# Mutating a nanobody against a VapC45 PIN-like protein

The target is a VapC45 PIN-like domain-containing protein from Burkholderiaceae.

Target sequence: MHALYLKHRPDVELVKCEWIHLLSTGSVDRDLLWKMLSTIGSADVVIHVRRKIGDFLPIEPAIAFIGEHIGKGQMLVSDRAFTNFVVVAHNGVAATWPQCLTRSRIDLLPRAPNATAI

Starting nanobody, numbered sequentially like the target: QVQLQESGGGLVQAGGSLRLSCAASGSIDGILMVGWYRQAPGKLRELVAAIMSSGLADYADSVKGRFTISRDNAKNTVYLQMNSLKAEDTAVYYCNALEFLGLRMFRYWGQGTQVTVSS

The predicted pose of the binder on its target:
Amino acid sequence: MHALYLKHRPDVELVKCEWIHLLSTGSVDRDLLWKMLSTIGSADVVIHVRRKIGDFLPIEPAIAFIGEHIGKGQMLVSDRAFTNFVVVAHNGVAATWPQCLTRSRIDLLPRAPNATAI
Amino acid sequence: QVQLQESGGGLVQAGGSLRLSCAASGSIDGILMVGWYRQAPGKLRELVAAIMSSGLADYADSVKGRFTISRDNAKNTVYLQMNSLKAEDTAVYYCNALEFLGLRMFRYWGQGTQVTVSS
């Protein structure tokens, strides 16, 4: 019983990933979030809040959307093929999955265009 | 836990239609998306269509305008209506569900159903 379900469980459990604080000085660290979203590998993302409210957004509007919805429920952000994710908890921490990257690895990613201007 | 049962595959002439069904049973509260993937011999598995818990639907470019994904909530069943079928649509079609419960994600796959489009 349930052998098929066990075969499809992820190799890397999300609970074991590093959860990274998105909030800096009372607001979302936009460059950090941009870097995390870039790990999805798509210019557009699918976002769901509590699996009920969903939208397709380019990354820049998605950053704004995520910032507005921290505290309003867990968010699941993915590519349209549902291959790579950024999971945002209601308390403003986030993880990449299945990559499960550390903060130090994320910090090495390219910066968002125009991030310093804003 | 989710169990998926696929049906509706078969042999069809080019230009014809088929409807695939994916019936879900068990606890479905954590389901984020149900989708159809396909794999032709010698090719990678690709997403064809997905319907999400929000009601959003998405399609691969190669099937837009020809395929429609839909959900019957009363039957916990997702359908893929495939119209104007082409030889290139020949593949094994797999139903997939992605479940998110707590801090865990699970993928469930059906056994697959063959679709063969003849000229």

Nothing here is measured in a laboratory, and every structure and outcome is a computed prediction.

1. The binder receives L32Y in CDR1 and S53Y in CDR2. L32 packs against the target's H48, R51 and L76, while S53 lies against target R51 and hydrogen-bonds to its backbone. Carrying both mutations, the binder is predicted to attach more firmly, and this becomes the best design so far. Y32 keeps the leucine's partners, reaches target F82 and hydrogen-bonds to H48, while Y53 packs on R51 without the serine's bond. The larger rings probably cover this surface more fully, though their contributions cannot be separated.

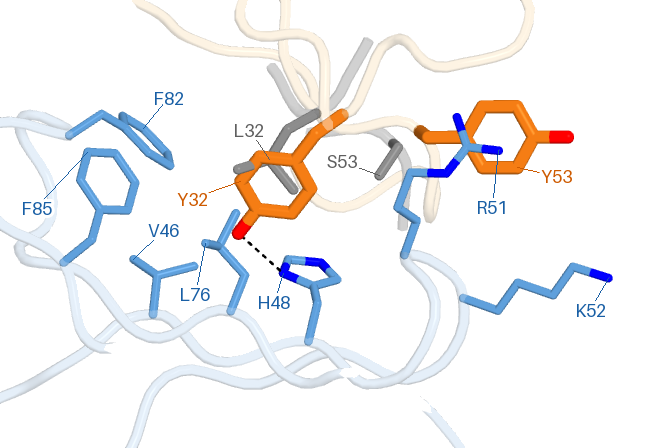
L32Y and S53Y near target H48, R51, L76 and F82, with old side chains gray, new ones orange and target residues blue. Throughout, dashed lines are the polar contacts of just the one model drawn; the description keeps to bonds found in a majority of the models.

2. This variant combines S54E in CDR2 with R107I in CDR3. Binder S54 hydrogen-bonds to the target's H48 and R51 and touches K52, and binder R107 hydrogen-bonds to the backbone of target F82. The predicted grip loosens sharply, so neither mutation is kept. The binder shifts, with E54 still bonded to H48 and I107 now against target E13, V15 and W97. Isoleucine cannot make arginine's side-chain bond, and binder Y32 loses H48 and F82, so the new contacts seem to come at the expense of better ones.

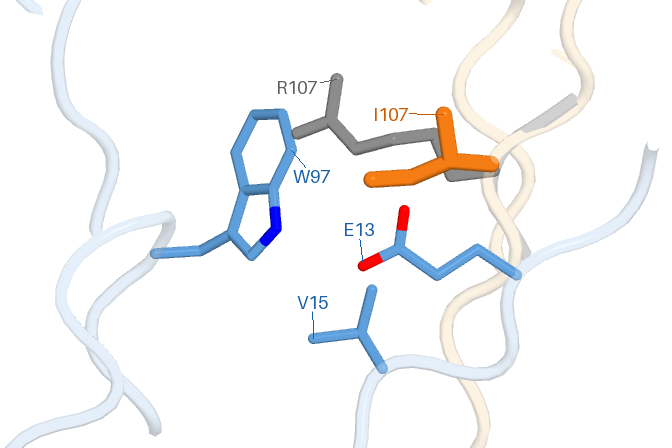
R107I beside target E13, V15 and W97, with the old binder laid onto the new pose.

3. G30W adds a large ring to CDR1, where the glycine only grazes target R51. When modeled, it appears to leave binding essentially unaffected, and G30 stays. W30 hydrogen-bonds to R51 through its backbone, but the ring finds no steady packing, which may explain why the bulk adds nothing.

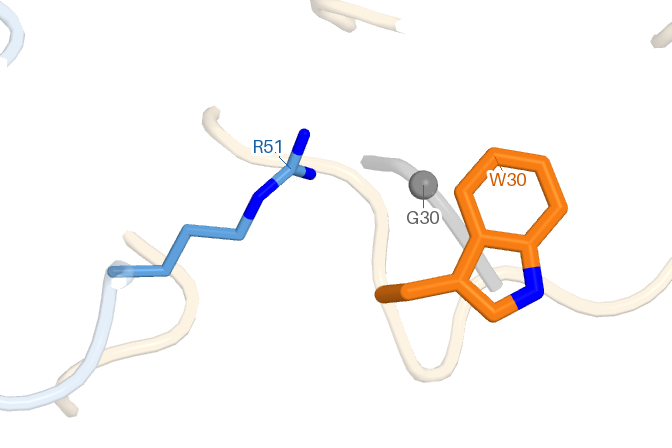
G30W beside target R51.

4. D58V in CDR2 is paired with M105I in CDR3. Binder D58 touches target F56 and forms a salt bridge with R80, while binder M105 packs on target F85 and W97. The variant is probably a better binder, by prediction, and becomes the best design so far. In a shifted pose, V58 meets target F56 and F82, I105 meets L14 and W97, and binder L103 gains a backbone hydrogen bond with target V15. Compact hydrophobic side chains seem to suit these nonpolar patches well enough to offset the lost salt bridge.

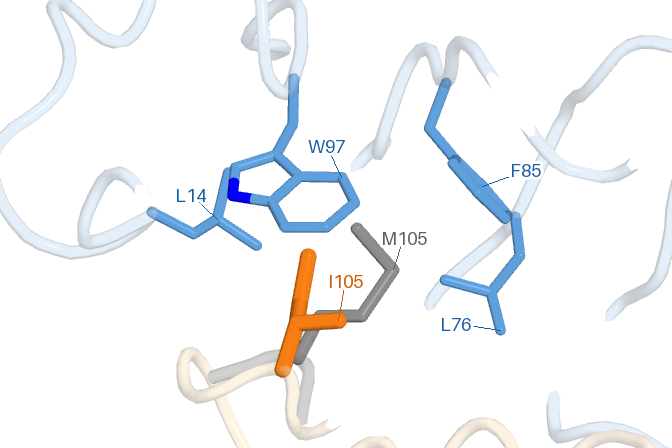
M105I among target L14, L76, F85 and W97.

5. Two CDR3 leucines change in L98Y and L103F. L98 rests on target F85, and L103 packs on target V15 and W19 and shares a backbone hydrogen bond with V15. With these mutations, the binder is expected to attach far less firmly, and both are dropped. Y98 still meets F85, and F103 keeps W19 and the backbone bond but stops packing on V15. The pose shifts and binder R107 loses its bond to target F82, suggesting that one or both rings unseat the loop.

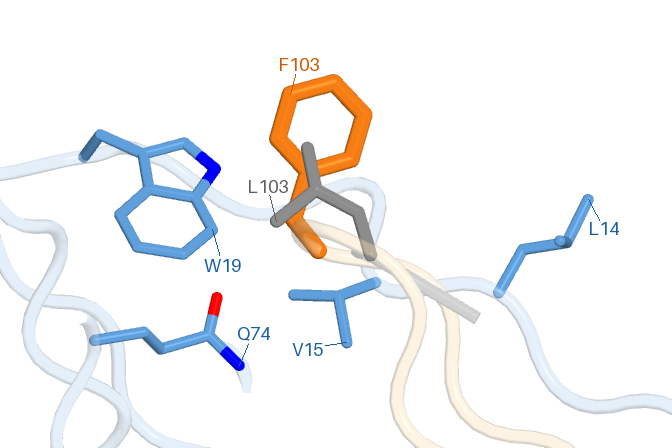
L103F near target L14, V15, W19 and Q74.

6. L98W and F100G redistribute bulk within CDR3, where L98 touches target F85 and F100 touches target L76 and F85. The modeled grip loosens greatly, and the variant is set aside. W98 reaches target F82 as well as F85, but G100 has no lasting contact. The pose moves, and binder Y32 and M52 both lose F82. Removing the phenylalanine probably uncovers a hydrophobic patch, while the tryptophan may crowd its neighbors.

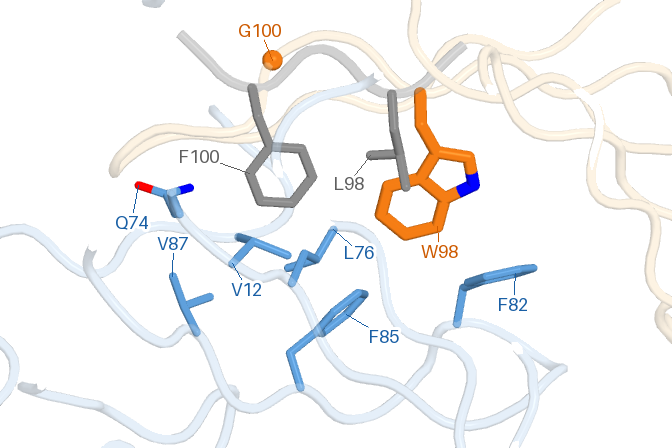
L98W and F100G near target Q74, L76, F82, F85 and V87.

7. F100Y adds a hydroxyl to the CDR3 ring that lies on target L76 and F85. In the model, binding appears about unchanged, so F100 remains. Y100 packs on target Q74, L76 and V87 and hydrogen-bonds to Q74, while binder L103 loses its contacts with target V15. The gain and loss may cancel, and either ring seems able to cover this patch.

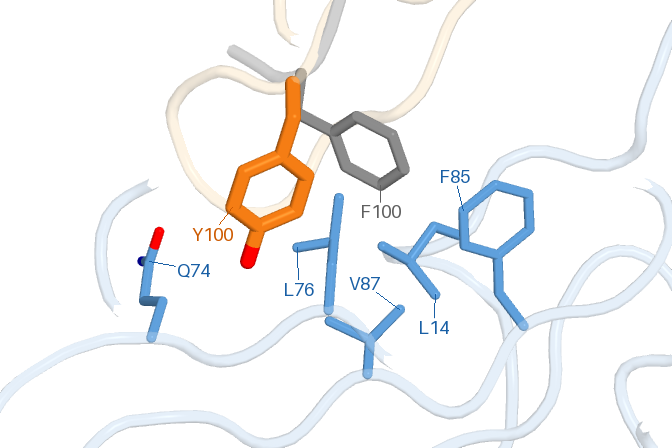
F100Y among target L14, Q74, L76, F85 and V87.

8. V34M in CDR1 and R104K in CDR3 replace residues that have no consistent contact with the target. The prediction is a roughly neutral change, and neither is adopted. The new side chains also stay clear of the target. Elsewhere, binder L47, Y59 and D61 engage target R80 as binder L56 and V58 leave target F56, apparently an even trade.

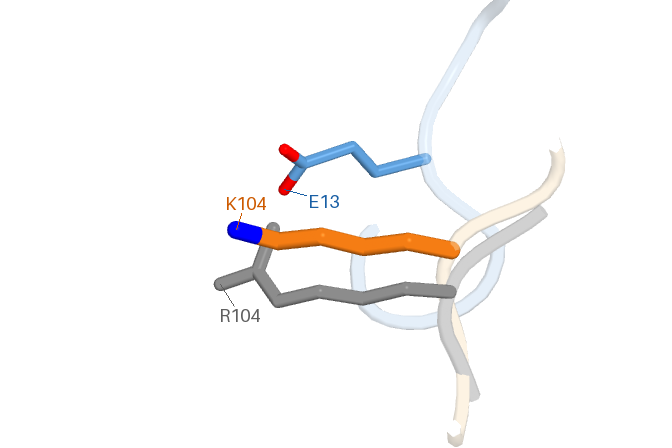
R104K near target E13.

9. F106P replaces a CDR3 phenylalanine that makes no steady contact in the best design so far. Carrying the proline, the binder is predicted to hold the target more firmly, and it becomes the new best design so far. P106 makes no steady contact either. Contacts move from target F56 to R80, but they do the same in variant 8 without benefit, so they do not explain the gain. Proline restricts backbone rotation and may hold CDR3 in a favorable shape.

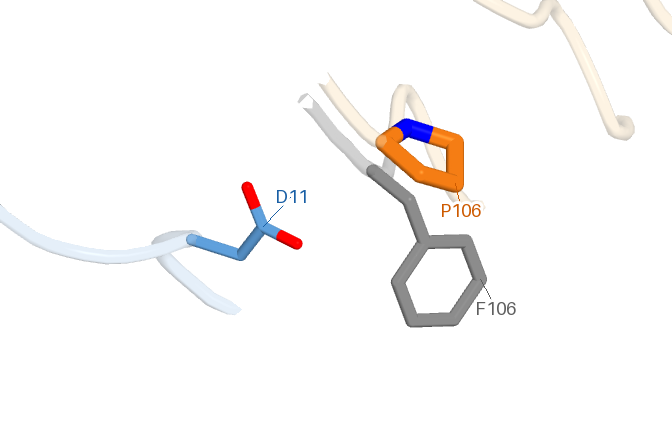
F106P near target D11.

10. R107K keeps the positive charge of the CDR3 arginine that hydrogen-bonds to the backbone of target F82. The computed grip loosens drastically, and R107 is retained. The variant cannot be placed on the target with confidence, so its contacts are unknown. Charge alone is evidently insufficient, and the reach and shape of arginine's flat guanidinium group may be what matters.

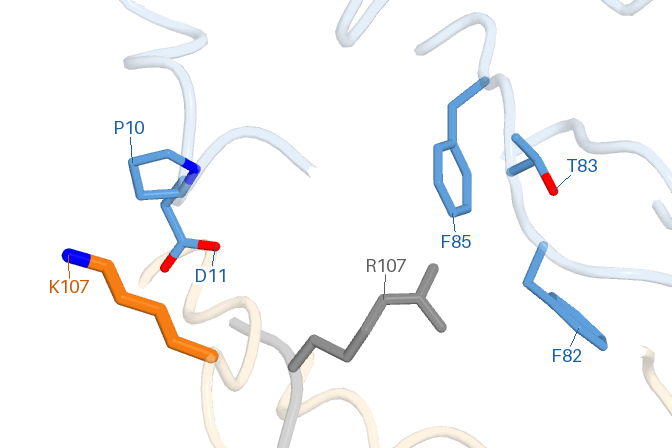
R107K near target P10, D11, F82, T83 and F85, with the variant laid onto the earlier design's pose.

11. Y32L restores the original CDR1 leucine, and V58F enlarges a CDR2 side chain. Y32 hydrogen-bonds to target H48 and packs on H48, R51, L76 and F82, while V58 touches target R80 and F82. Modeled together, the mutations appear to impair binding severely and are discarded. F58 adds target V46 and F56, but L32 retains only packing on H48 and R51, and binder S54 loses its bonds to both. Weakening this network is a likely cause, although F58 may share the blame.

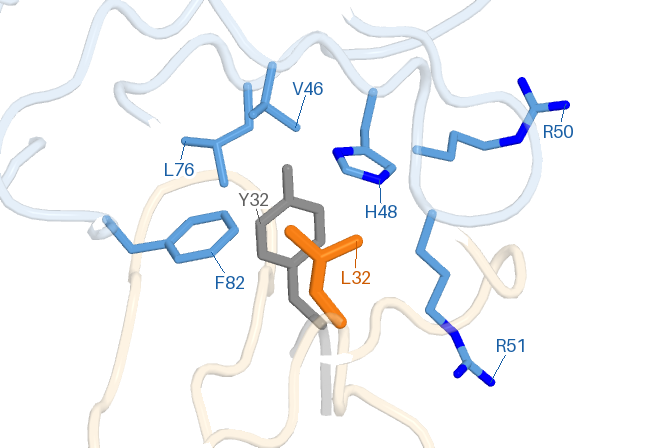
Y32L among target V46, H48, R51, L76 and F82.

12. This variant combines I31W in CDR1 with L103F in CDR3. I31 hydrogen-bonds through its backbone to target R51, and L103 packs on target V15 and W19. The predicted effect is about neutral, and the best design so far stands. Both new residues keep their predecessors' contacts. Since phenylalanine appears tolerated at 103, L98Y becomes the likelier culprit in variant 5, though that variant has a different parent.

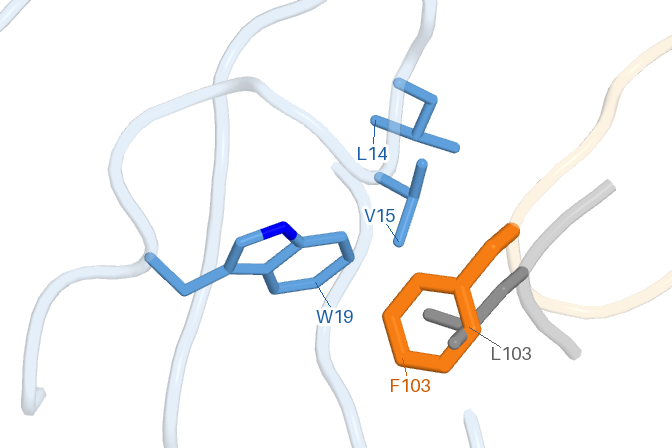
L103F beside target L14, V15 and W19.

13. D29Q removes a negative charge from CDR1, and P106H replaces the CDR3 proline. D29 has a backbone hydrogen bond to target R51, while P106 has no steady partner. Carrying this pair, the binder is expected to attach less firmly, so neither is kept. Q29 preserves the bond and H106 merely brushes target D11. Binder L47, Y59 and D61 let go of target R80 as contacts with F56 return. Losing proline's rigidity could account for the decline, as could losing a negative charge near R51.

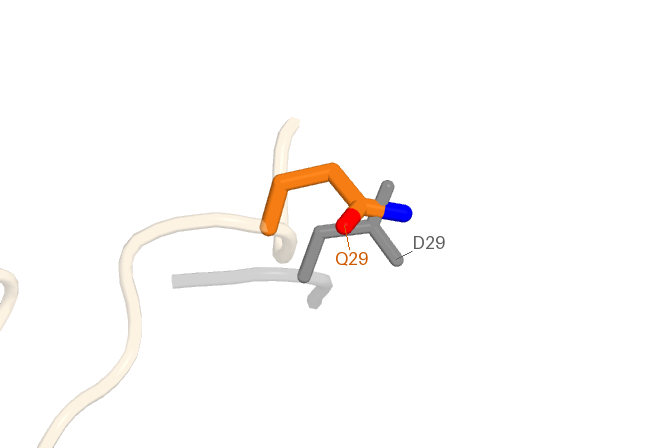
D29Q, with no target residue close enough to be drawn.

14. L98F alone changes the CDR3 leucine that packs on target F82 and F85. The predicted grip loosens, and L98 stays. F98 keeps both partners and adds target L76, but binder Y32 loses its bond to target H48 and its packing on F82, and binder F100 loses target R51. A ring here seems to crowd other interface residues, which also fits the results with tyrosine and tryptophan in variants 5 and 6.

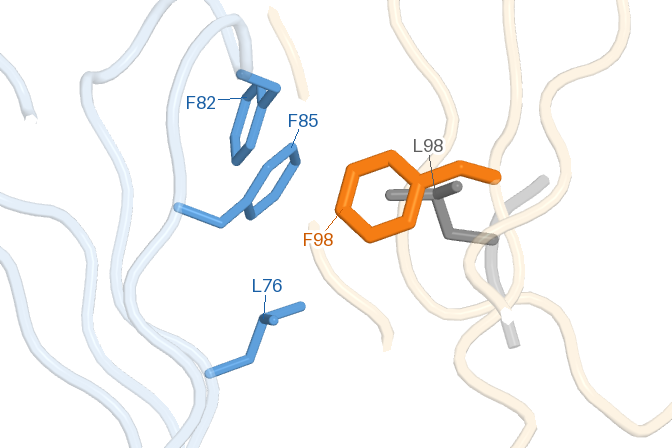
L98F against target L76, F82 and F85.

15. R107Y puts an aromatic residue in place of the CDR3 arginine bonded to the backbone of target F82. The model indicates that it greatly impairs binding, and it is not adopted. Y107 still makes that bond and also packs on target F85, yet binder Y32, L56 and V58 lose packing on target F82, H48 and R80, respectively. The bond alone is therefore not enough. Taken with the isoleucine and lysine variants, this suggests that arginine's shape and charge together help seat the binder.

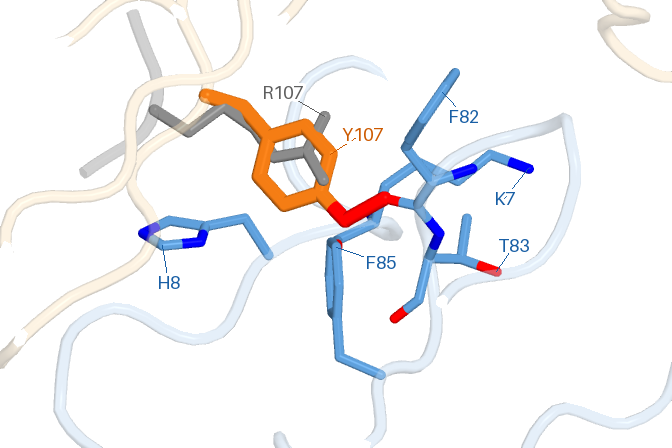
R107Y near target K7, H8, F82, T83 and F85.

16. I31F in CDR1 is combined with Y53R in CDR2. The backbone of I31 hydrogen-bonds to target R51, and Y53 lies against target R51 and K52. By prediction this is a much worse binder, and both mutations are left behind. F31 has no stable contact, R53 puts a positive charge close to R51, and binder D29 and S54 lose their backbone bonds to R51. Since position 31 accepts a large ring in variant 12, lost packing and repulsion at 53 are the likelier causes.

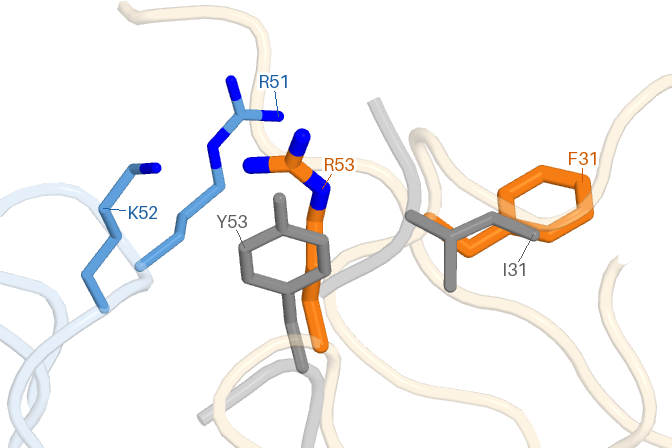
Y53R and I31F near target R51 and K52.

17. Y53S returns a CDR2 position to serine, alongside R104L in CDR3. Y53 packs on target R51 and K52, whereas R104 only skims target L14. So altered, the binder is predicted to attach much less firmly, and the variant is dropped. S53 hardly reaches R51, L104 has no lasting contact, and binder I31 and S54 lose their backbone bonds to R51. The tyrosine may steady this part of the target for its neighbors, although an effect of R104L cannot be excluded.

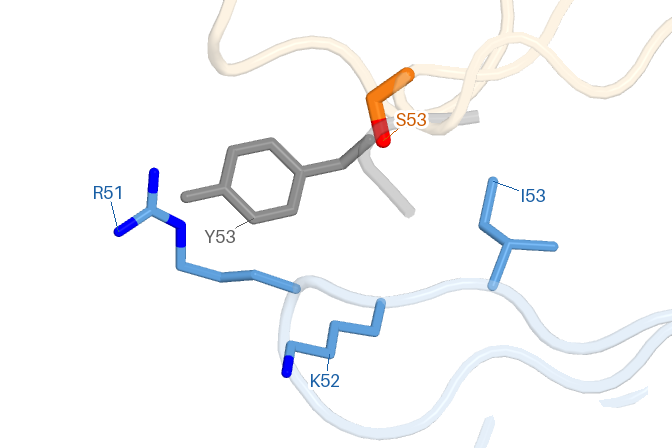
Y53S near target R51, K52 and I53.

18. L103W enlarges the CDR3 residue resting on target V15 and W19. The modeled grip neither tightens nor loosens appreciably, so L103 remains. W103 keeps both contacts and reaches target A89, while binder F100 loses target R51. As with phenylalanine in variant 12, the site seems to have room for a ring without rewarding it.

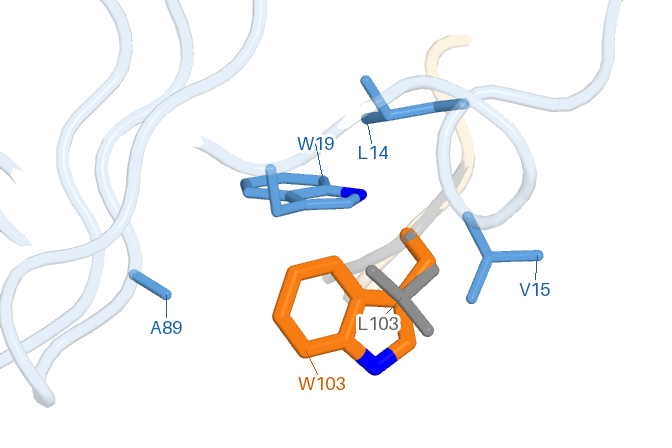
L103W among target L14, V15, W19 and A89.

19. Y53D in CDR2 accompanies L98V in CDR3. Y53 packs on target R51 and K52, and L98 on target F82 and F85. In the model, the pair appears to impair binding heavily, and neither is kept. D53 forms a salt bridge with R51, but the backbone bonds to R51 from binder D29 and I31 give way to one from G30. V98 loses steady contact with the target. Valine is probably too short, and the salt bridge does not make up for the packing lost at the two positions.

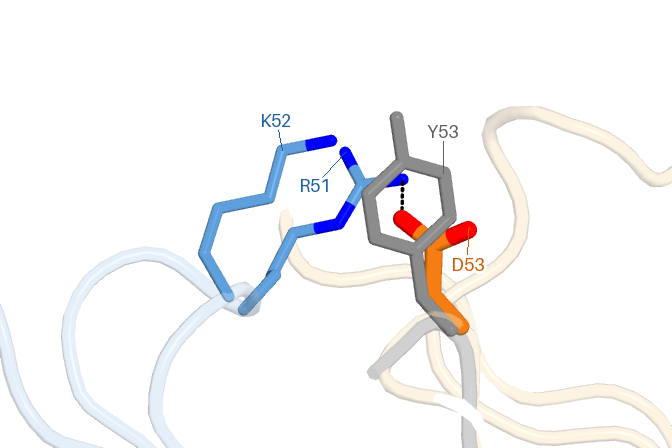
Y53D beside target R51 and K52.

The best design overall is variant 9, which carries L32Y, S53Y, D58V, M105I and F106P. It is predicted to bind far better than the starting nanobody, with a confidently modeled interface.

Final sequence: QVQLQESGGGLVQAGGSLRLSCAASGSIDGIYMVGWYRQAPGKLRELVAAIMYSGLAVYADSVKGRFTISRDNAKNTVYLQMNSLKAEDTAVYYCNALEFLGLRIPRYWGQGTQVTVSS

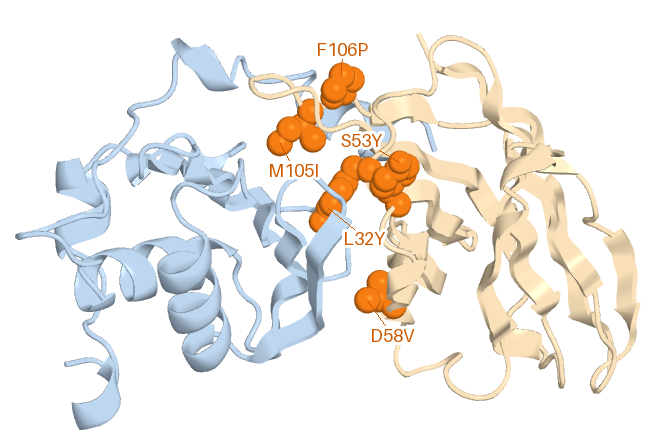
The final complex, with the target pale blue, the binder pale orange and the side chains that differ from the start shown as orange spheres.

The predictions favor a binder that covers the target's H48, R51, L76, F82 and F85 with well-fitted aromatic and aliphatic side chains. Tyrosine suits binder position 32, where it both packs and hydrogen-bonds to target H48, next to the bond from binder S54. Tyrosine also suits 53, where its ring lies against target R51 and K52. Variants with serine, aspartate or arginine at 53 fare much worse, though each carries a second mutation.

In CDR3, the predictions favor leucine at 98 against target F82 and F85, phenylalanine or tyrosine at 100 over target L76 and V87, and proline at 106, perhaps for loop shape. Arginine at 107, bonded to the backbone of target F82, is the clearest preference, since even lysine cannot stand in for it. Valine at 58, against target R80 and F82, and isoleucine at 105, against L14 and W97, are favored as a pair. Position 103 accepts leucine or a larger hydrophobic ring over target V15 and W19.

The changes to avoid are replacing binder R107, enlarging L98 and, on the evidence of paired mutations, shortening L98 or removing the rings at 32, 53 and 100. Extra bulk at 30, 31 or 103 brings no predicted gain, and a new contact is seldom worth having if it displaces those the binder already makes with the target's H48, R51 and F82.